Biochemist: The target is the ribonuclease P protein component from Zavarzinella.

Target sequence: MPRFRPYEHLRRAADFQAVYDRRRSAANGILVVYARENGMAYSRVGLSVSKKFGSAVRRNRIRRLLREAYRLSKEELPTGYDFVLVPRPRDDYALGDIRESLGKLVKQAVKKIEKDAQEPKPAEEPT

Starting minibinder: MDEAIEELKELFPNANDEEAEIIAYAYFDAFLEERGVDETSKESKKFYKKMEKFLKELKKKRKQ

Co-folded model of the target and the binder:
């Protein structure tokens, strides 16, 4: 059974800032996923639940659902990335819909990062 | 204790309003995780109020 270990949680404000500043994200009507390569053998995740999402009760519930969705999905997700998950306000959330969105959006954001490394742009050396 | 708020303040000179909100709410979630609590706890409510006040002050300062 997959576990969500303490070292897999983003904790530091500087790390959240680094993920946001990477400017690689994907979104749908359920959530936004920000991603950044982290150079580690595992991925880390943080949750950003805005006051606009709703009441404290609703925010607590979406945090629980997001953590469960990530825990159940992480073996199928790319490793070596830091993710910040930002849920969008909605009237209802189902674990299955969150899992589906999480999987799709993580892969989309990572694909954009991978394209950066392959892109023949002004960057002299991609390493 | 105000140590968590001080860490957030280190970031705000360099962050726009959207970035500051995303980072602050992510940091709040990390605060909850570290303490093993949710938003029903007295400690989390106290931190949240300080965080919101700081975010409001930041936005007010930037409105010209």
């Amino acid at each position: 059974m997959p576990r969500f270990r303490p070292y897999e949680h983003l904790r530091r404000a500087a790390d959240f800032q680094a993920v946001y500043d990477r400017r690689r994200s994907a979104a749908n009507g359920i959530l936004v996923v920000y991603a950044r390569e982290n150079g580690m053998a595992y991925s880390r995740v943080g949750l950003s639940v805005s006051k606009k999402f709703g009441s404290a009760v609703r925010r607590n519930r979406i945090r629980r659902l997001l953590r469960e969705a990530y825990r159940l999905s992480k073996e199928e997700l790319p490793t070596g990335y830091d993710f910040v998950l930002v849920p969008r306000p909605r009237d209802d959330y189902a674990l299955g819909d969150i899992r589906e969105s999480l999987g799709k959006l993580v892969k989309q954001a990572v694909k954009k990062i991978e394209k950066d490394a392959q892109e023949p742009k002004p960057a002299e050396e991609p390493t | 204790m105000d140590e968590a708020i001080e860490e957030l303040k280190e970031l705000f000179p360099n962050a726009n309003d959207e970035e500051a909100e995303i980072i602050a709410y992510a940091y709040f979630d990390a605060f909850l995780e570290e303490r093993g609590v949710d938003e029903t706890s007295k400690e989390s409510k106290k931190f949240y109020k300080k965080m919101e006040k700081f975010l409001k002050e930041l936005k007010k300062k930037r409105k010209q």

All structures here are computed models, and every effect on binding is predicted from them, not measured.

The first step makes binder edits Leu11Tyr, Tyr25Gln and Asp29Tyr. Leu11 rests on target Ala13, Ala14 and Gln17, Tyr25 lies along target Ser48 to Ser50, and Asp29 forms salt bridges with target Arg63 and Arg67. Should we consider this a downgrade?

Structural biologist: Yes, a large predicted downgrade, so the starting design remains the incumbent. No reliable pose emerges. Losing an aromatic surface and the salt bridges together may be too much.

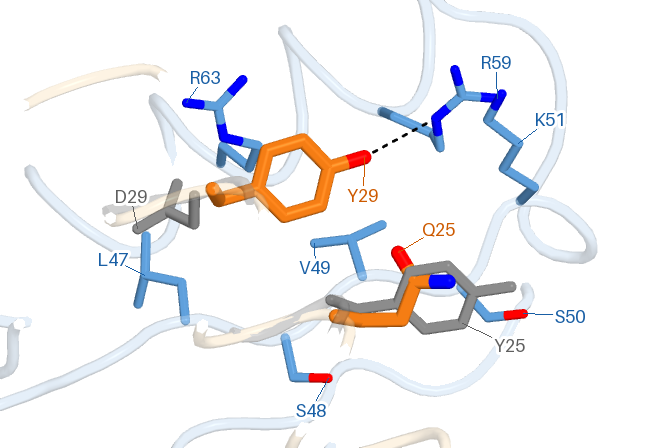
Tyr25Gln and Asp29Tyr near target Ser48, Val49, Ser50 and Arg63, with old side chains gray, new ones orange and target residues blue. The close-ups each come from a single predicted structure, whose polar contacts are dashed; the description keeps to bonds found in a majority of the models.

Biochemist: Next come Leu11Val, shortening that first-helix leucine, and Ala15Val, at a loop position with no steady target contact. Is this predicted to be the better binder?

Structural biologist: Yes, predicted better, and both edits carry forward. Val11 keeps target Ala13 and Gln17 but loses Ala14, while Val15 reaches Gln17. That added packing may explain the gain, though neither edit is isolated.

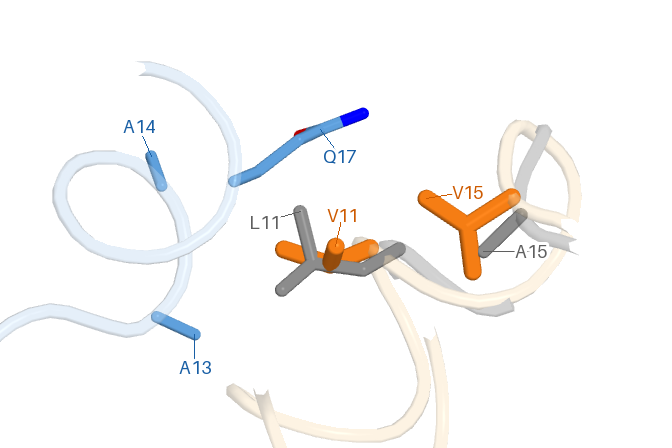
Leu11Val and Ala15Val beside target Ala13, Ala14 and Gln17.

Biochemist: Binder Tyr27, in the second helix, sits against target Ala13 and Phe16, and Glu52, in the third, pairs with target Lys51. Does binding survive Tyr27Thr and Glu52Leu intact?

Structural biologist: No, it is predicted to weaken sharply. Thr27 keeps only Phe16, Leu52 has no steady partner, and binder Glu7 loses target Arg12 and Ala13. The lost charge pairs plausibly contribute.

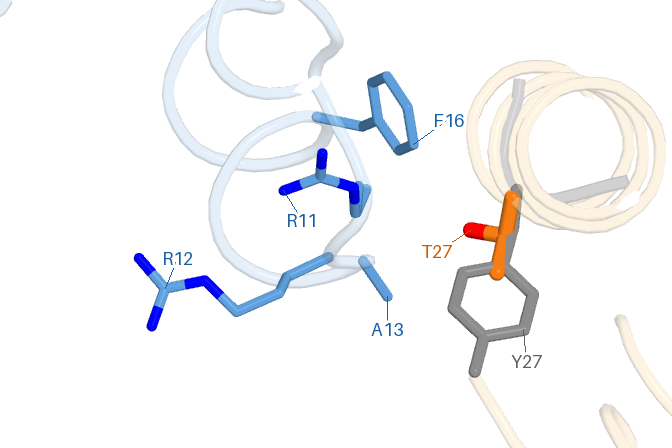
Tyr27Thr with target Arg11, Arg12, Ala13 and Phe16.

Biochemist: Binder Glu19 leans on target Tyr20, close to the like charge of target Asp21. Is the binder worse than the incumbent after Glu19Gln with Tyr27Thr?

Structural biologist: Yes, it is modelled to bind worse. Gln19 keeps Tyr20 and hydrogen-bonds to Asp21, but Thr27 only grazes target Ala13 and Phe16. Relieving the repulsion may not repay the lost aromatic packing.

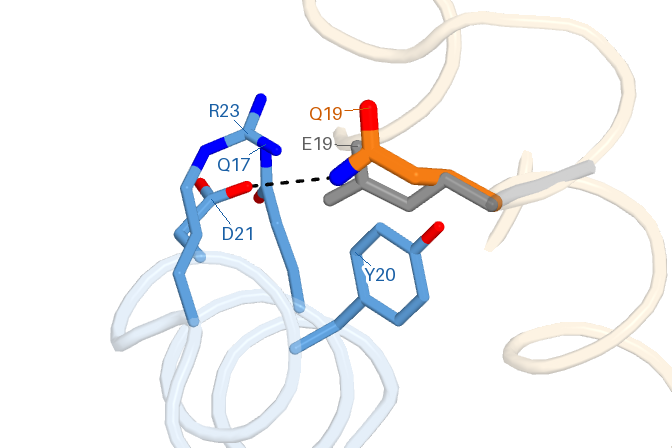
Glu19Gln with target Tyr20, Asp21 and Arg23.

Biochemist: Now Glu19Gln comes with Met1Pro and Asp29Ser. Met1 has no steady contact, while the incumbent's Asp29 engages target His9, Leu47, Arg63 and Arg67. Is binding better, or not?

Structural biologist: Not better; it is predicted worse. Gln19 again bonds to target Asp21, and Pro1 stays uninvolved. Ser29 offers a hydrogen bond to Arg67 in place of the salt bridges, perhaps a poor trade in this setting.

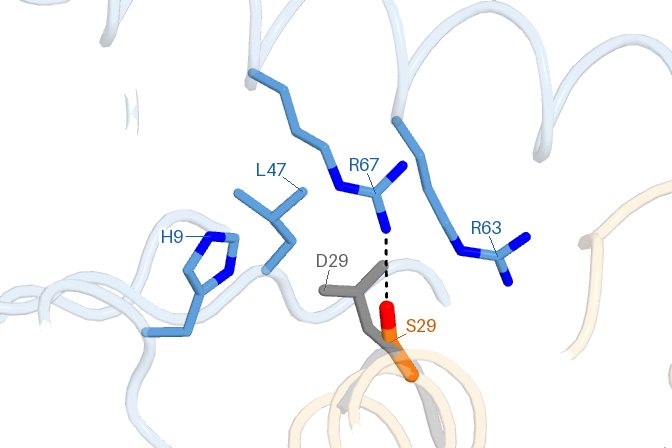
Asp29Ser among target His9, Leu47, Arg63 and Arg67.

Biochemist: Take Val11Thr, Glu21Lys and Asp38Ser. Val11 touches target Ala13 and Gln17, Glu21 skims target Ser48, and loop residue Asp38 meets target Asn60. Is this a downgrade from the incumbent?

Structural biologist: Yes, a steep one in the predictions. Thr11 keeps its partners and adds a backbone hydrogen bond to Gln17, and Lys21 stays marginal, but Ser38 lets go of Asn60. Making the binder more positive probably suits this arginine-rich target badly.

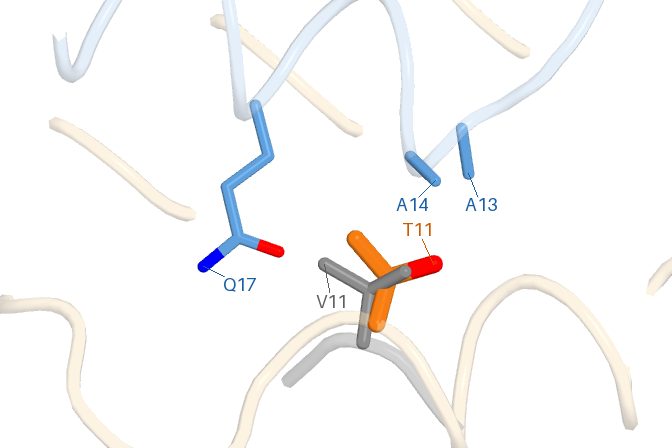
Val11Thr beside target Ala13, Ala14 and Gln17.

Biochemist: What about just Glu19Gln and Asp29Ser, removing the acids near target Asp21 and Arg63? Is that variant predicted to bind better?

Structural biologist: No, predicted worse. Gln19 bonds to Asp21, but Ser29 hardly reaches target Leu47, Arg63 or Arg67. The pair therefore loses even without Met1Pro, possibly through the missing salt bridges.

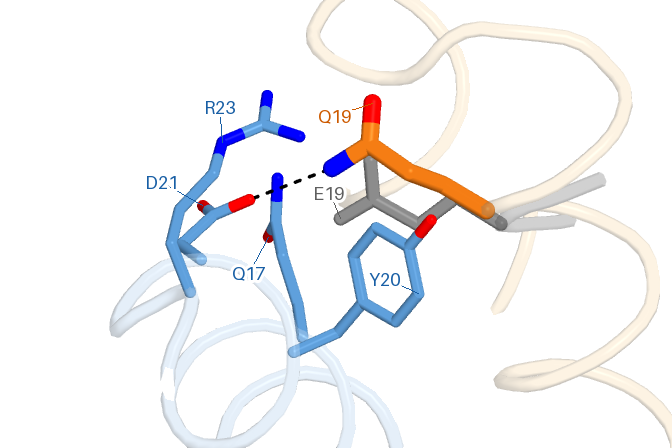
Glu19Gln near target Gln17, Tyr20 and Asp21.

Biochemist: Binder Ile23 nestles against target Ala13, Phe16 and Gln17, and loop residue Glu39 bridges to target Arg59 and Arg63. Does binding come through Ile23Trp and Glu39Asp intact?

Structural biologist: No, computed binding falls a long way. Asp39 keeps the salt bridges but loses packing against Arg63. Trp23 keeps Phe16 and reaches target Val19, Tyr20, Tyr34 and Val84, while binder Glu7 and Val15 lose contacts. The bulky ring may unsettle its neighbours.

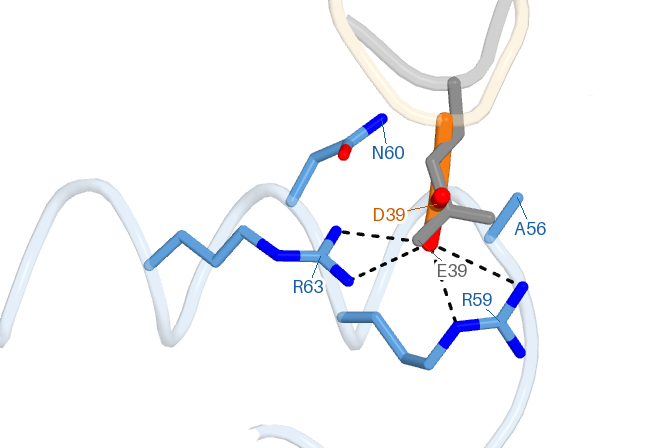
Glu39Asp with target Ala56, Arg59, Asn60 and Arg63.

Biochemist: Asp17Pro changes a second-helix residue with no steady target contact, and Asp29Ser again removes the acid facing target Arg63 and Arg67. Is this a worse binder?

Structural biologist: Yes, it is expected to bind far worse. Ser29 hydrogen-bonds to Arg63, but binder Tyr25, Ala30 and Leu32 each lose some packing. Pro17 finds no partner, so any effect it has may come through the helix backbone.

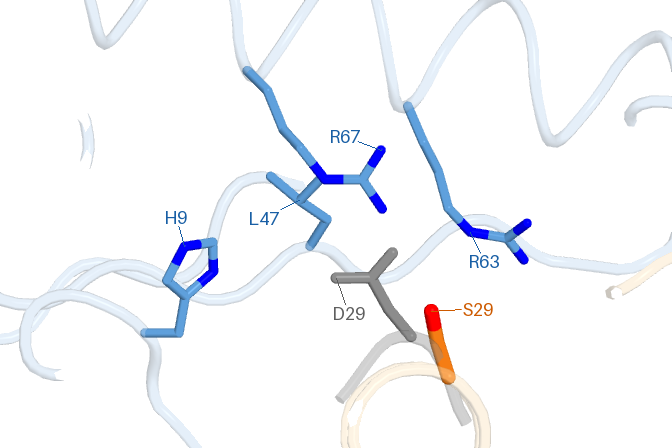
Asp29Ser facing target His9, Leu47, Arg63 and Arg67.

Biochemist: This step combines Tyr27Thr, Asp29Ser and Ser41Asp. It removes the ring on target Ala13 and Phe16 and the same bridging acid, and changes a loop serine with no steady contact. Is binding better, or not?

Structural biologist: Better, the prediction says, and all three edits join the incumbent. Thr27 makes only glancing contact. Ser29 now packs against target Leu47 and hydrogen-bonds to its backbone and to Arg63, which binder Phe28 also touches. Asp41 has no steady partner, but may restore the negative charge lost with Asp29. Since the other two edits also appear in losing variants, the benefit seems to depend on the combination.

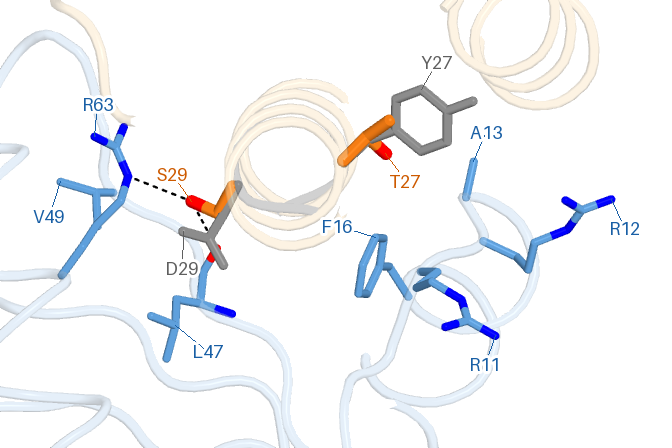
Asp29Ser and Tyr27Thr near target Ala13, Phe16, Leu47 and Arg63.

Biochemist: Then Thr27Glu and Phe28Trp, where Thr27 brushes target Ala13 and Phe16 and Phe28 lies against target Arg63. Should that count as a downgrade?

Structural biologist: Yes, a severe predicted downgrade, with no dependable pose. A charge beside Phe16 or a larger ring at Arg63 could be responsible, but there are no contacts to judge by.

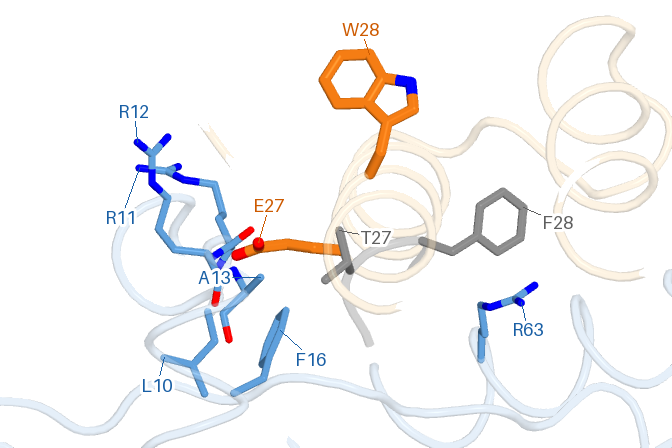
Thr27Glu and Phe28Trp laid onto the incumbent's pose, near target Ala13, Phe16 and Arg63.

Biochemist: Consider Val11Ser, Ser29Ala and Glu52Asp. Val11 meets target Ala13 and Gln17, Ser29 bonds to target Leu47 and Arg63, and Glu52 pairs with target Lys51. Is this predicted to be the better binder?

Structural biologist: No, predicted worse. Asp52 preserves the salt bridge, but Ser11 scarcely reaches its partners, and Ala29 touches Leu47 without the hydrogen bonds. Both the lost hydrophobic bulk and the lost hydroxyl could matter.

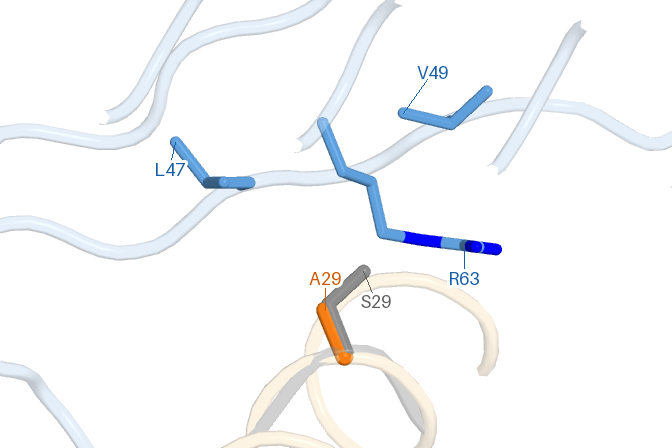
Ser29Ala beside target Leu47, Val49 and Arg63.

Biochemist: Binder Glu19, Ala30 and Asp38 touch target Tyr20, Arg11 and Asn60, respectively. Does binding survive Glu19Leu, Ala30Val and Asp38Asn?

Structural biologist: No, it weakens greatly in the model. Leu19 and Val30 keep those partners, but Asn38 nearly leaves Asn60, and binder Ser29 loses its bond to the target backbone. Valine may crowd the helix face, and removing two acids may reduce attraction.

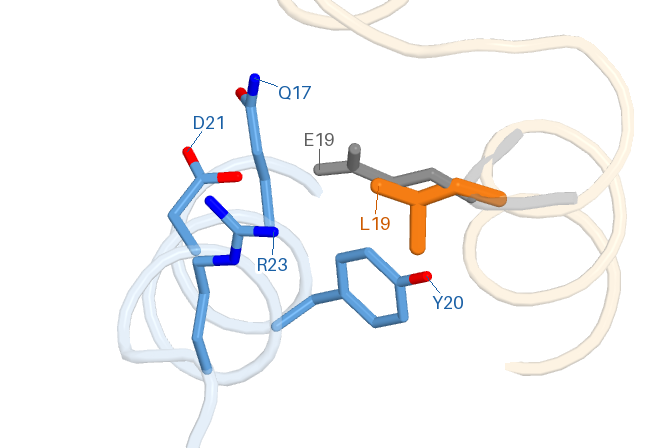
Glu19Leu with target Tyr20, Asp21 and Arg23.

Biochemist: Binder Glu18 hydrogen-bonds to target Tyr20, as Ser29 does to target Leu47 and Arg63. Is the binder worse after Glu18Gly and Ser29Gly?

Structural biologist: Yes, predicted far worse, and it cannot be placed with confidence. Glycine has no side chain to make those bonds, and two glycines probably destabilize the main binding helix.

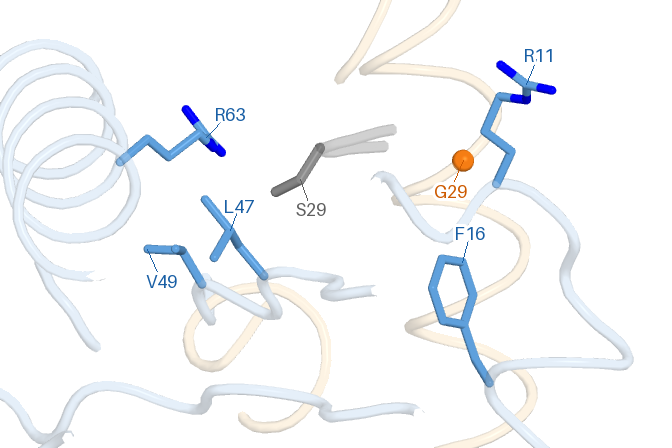
Ser29Gly laid onto the incumbent's pose, near target Leu47, Val49 and Arg63.

Biochemist: Next are Tyr25Arg, Glu33Asn and Asp38Tyr. Tyr25 covers target Ser48 to Lys51, Glu33 meets target His9 and pairs with Arg67, and Asp38 touches target Asn60. Is binding better, or not?

Structural biologist: Not better. It is predicted much worse, without a trustworthy pose. Adding an arginine while removing two acids likely works against this basic surface.

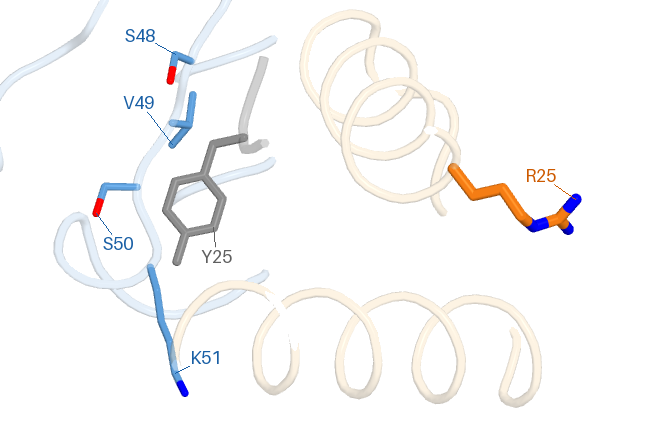
Tyr25Arg laid onto the incumbent's pose, along target Ser48, Val49, Ser50 and Lys51.

Biochemist: Binder Ala26 sits against target Phe16 and Ser48, Thr27 grazes target Ala13 and Phe16, and Glu52 pairs with target Lys51. Are Ala26His, Thr27Met and Glu52Asp together a downgrade?

Structural biologist: Yes, a large computed downgrade, with no convincing placement. I suspect histidine cannot fit where alanine approaches the target so closely, though the other edits may share the blame.

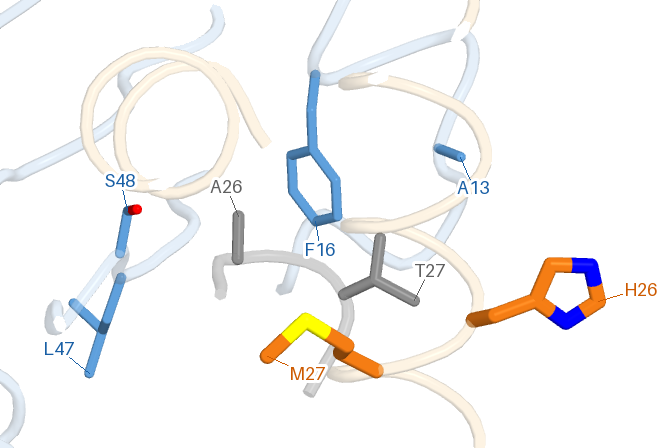
Ala26His and Thr27Met laid onto the incumbent's pose, near target Ala13, Phe16 and Ser48.

Biochemist: In the first helix, Val11 contacts target Ala13 and Gln17, while Phe12 has no steady target contact. Do Val11Leu and Phe12Leu give the better predicted binder?

Structural biologist: Yes, predicted better, and this becomes the incumbent. The restored Leu11 regains target Ala14, binder Thr27 and Ala30 settle against target Phe16, and binder Tyr48 reaches target Arg59, although Val15 leaves Gln17. Leu12 stays off the target, but may adjust how the helices sit together.

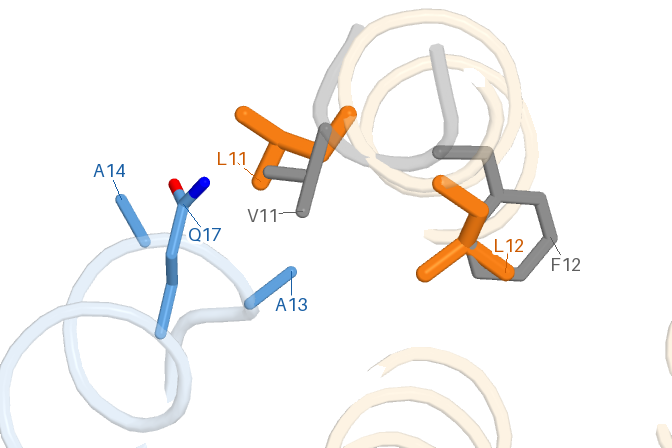
Val11Leu and Phe12Leu with target Ala13, Ala14 and Gln17.

Biochemist: Binder Thr27 now rests on target Phe16, Ser29 still bonds to target Leu47 and Arg63, and Asp38 meets target Asn60. Does binding survive Thr27Ser, Ser29Leu and Asp38Asn intact?

Structural biologist: No, predicted binding drops steeply. Ser27 and Asn38 make only faint contact. Leu29 spreads over target Leu47 to Val49 without the hydrogen bonds, and Arg63 switches its salt bridge from binder Glu39 to Glu33. Extra hydrophobic contact seems not to make up for the disturbed polar network.

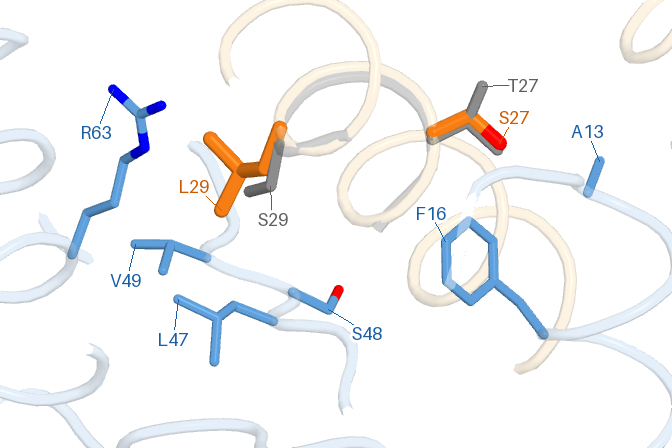
Ser29Leu and Thr27Ser near target Phe16, Leu47, Val49 and Arg63.

Biochemist: Binder Leu11 touches target Ala13, Ala14 and Gln17, loop residue Asn16 has no steady partner, and Thr27 touches target Phe16. Is the binder worse after Leu11Val, Asn16Asp and Thr27Ser?

Structural biologist: No, it is predicted to bind about the same, so the incumbent stays. Val11 loses Ala14 and Ser27 eases off Phe16, while binder Val15 regains Gln17. That contact, or the added charge of the unpaired Asp16, may compensate.

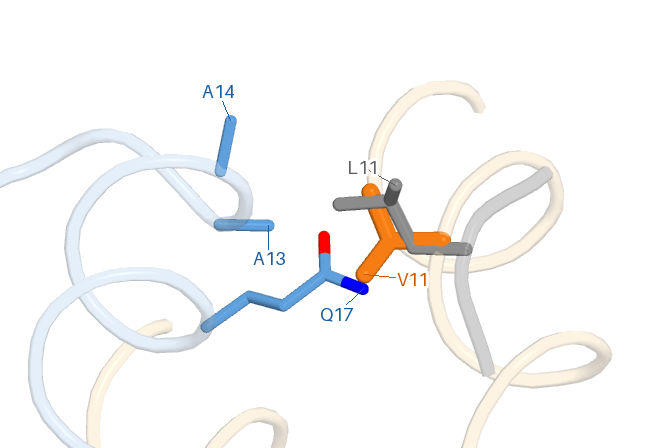
Leu11Val beside target Ala13, Ala14 and Gln17.

Biochemist: Which design is best overall?

Structural biologist: The one carrying Phe12Leu, Ala15Val, Tyr27Thr, Asp29Ser and Ser41Asp, with position 11 back at leucine. It is predicted to bind far better than the start, with a confidently modelled interface.

Final sequence: MDEAIEELKELLPNVNDEEAEIIAYATFSAFLEERGVDETDKESKKFYKKMEKFLKELKKKRKQ

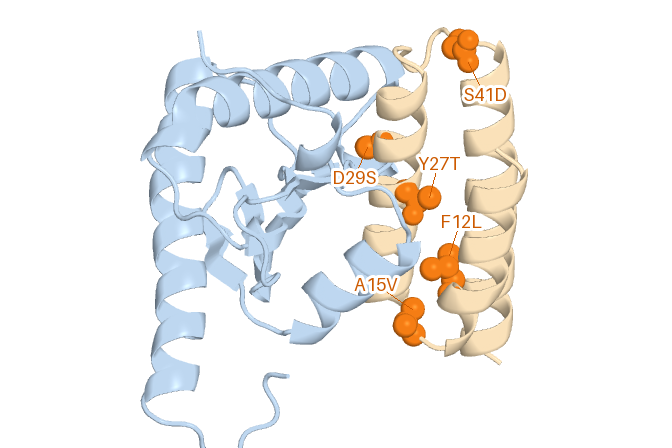
The final complex, with the target pale blue, the binder pale orange and side chains that differ from the start as orange spheres.

Biochemist: So what does this target want from a binder?

Structural biologist: The predictions favor a central helix with a hydrophobic face, flanked by acids. Binder Ile22 and Ile23 cover the aromatic patch of target Phe16, Tyr20 and Tyr34, Tyr25 lies along target Ser48 to Lys51, and small Ala26 and Ala30 allow a close approach. Binder position 11 suits leucine or valine. Serine at binder position 29 works when it bonds to the backbone of target Leu47 and to Arg63, here alongside Thr27 and Asp41. Binder Glu33, Glu39 and Glu52 pair with target arginines and Lys51, while Asp38 meets target Asn60.

The predictions disfavor extra bulk at binder positions 23, 26 and 30, large side chains at 29, glycines in the binding helix, and a net loss of negative charge. Because the edits come in groups, each of these preferences remains an inference.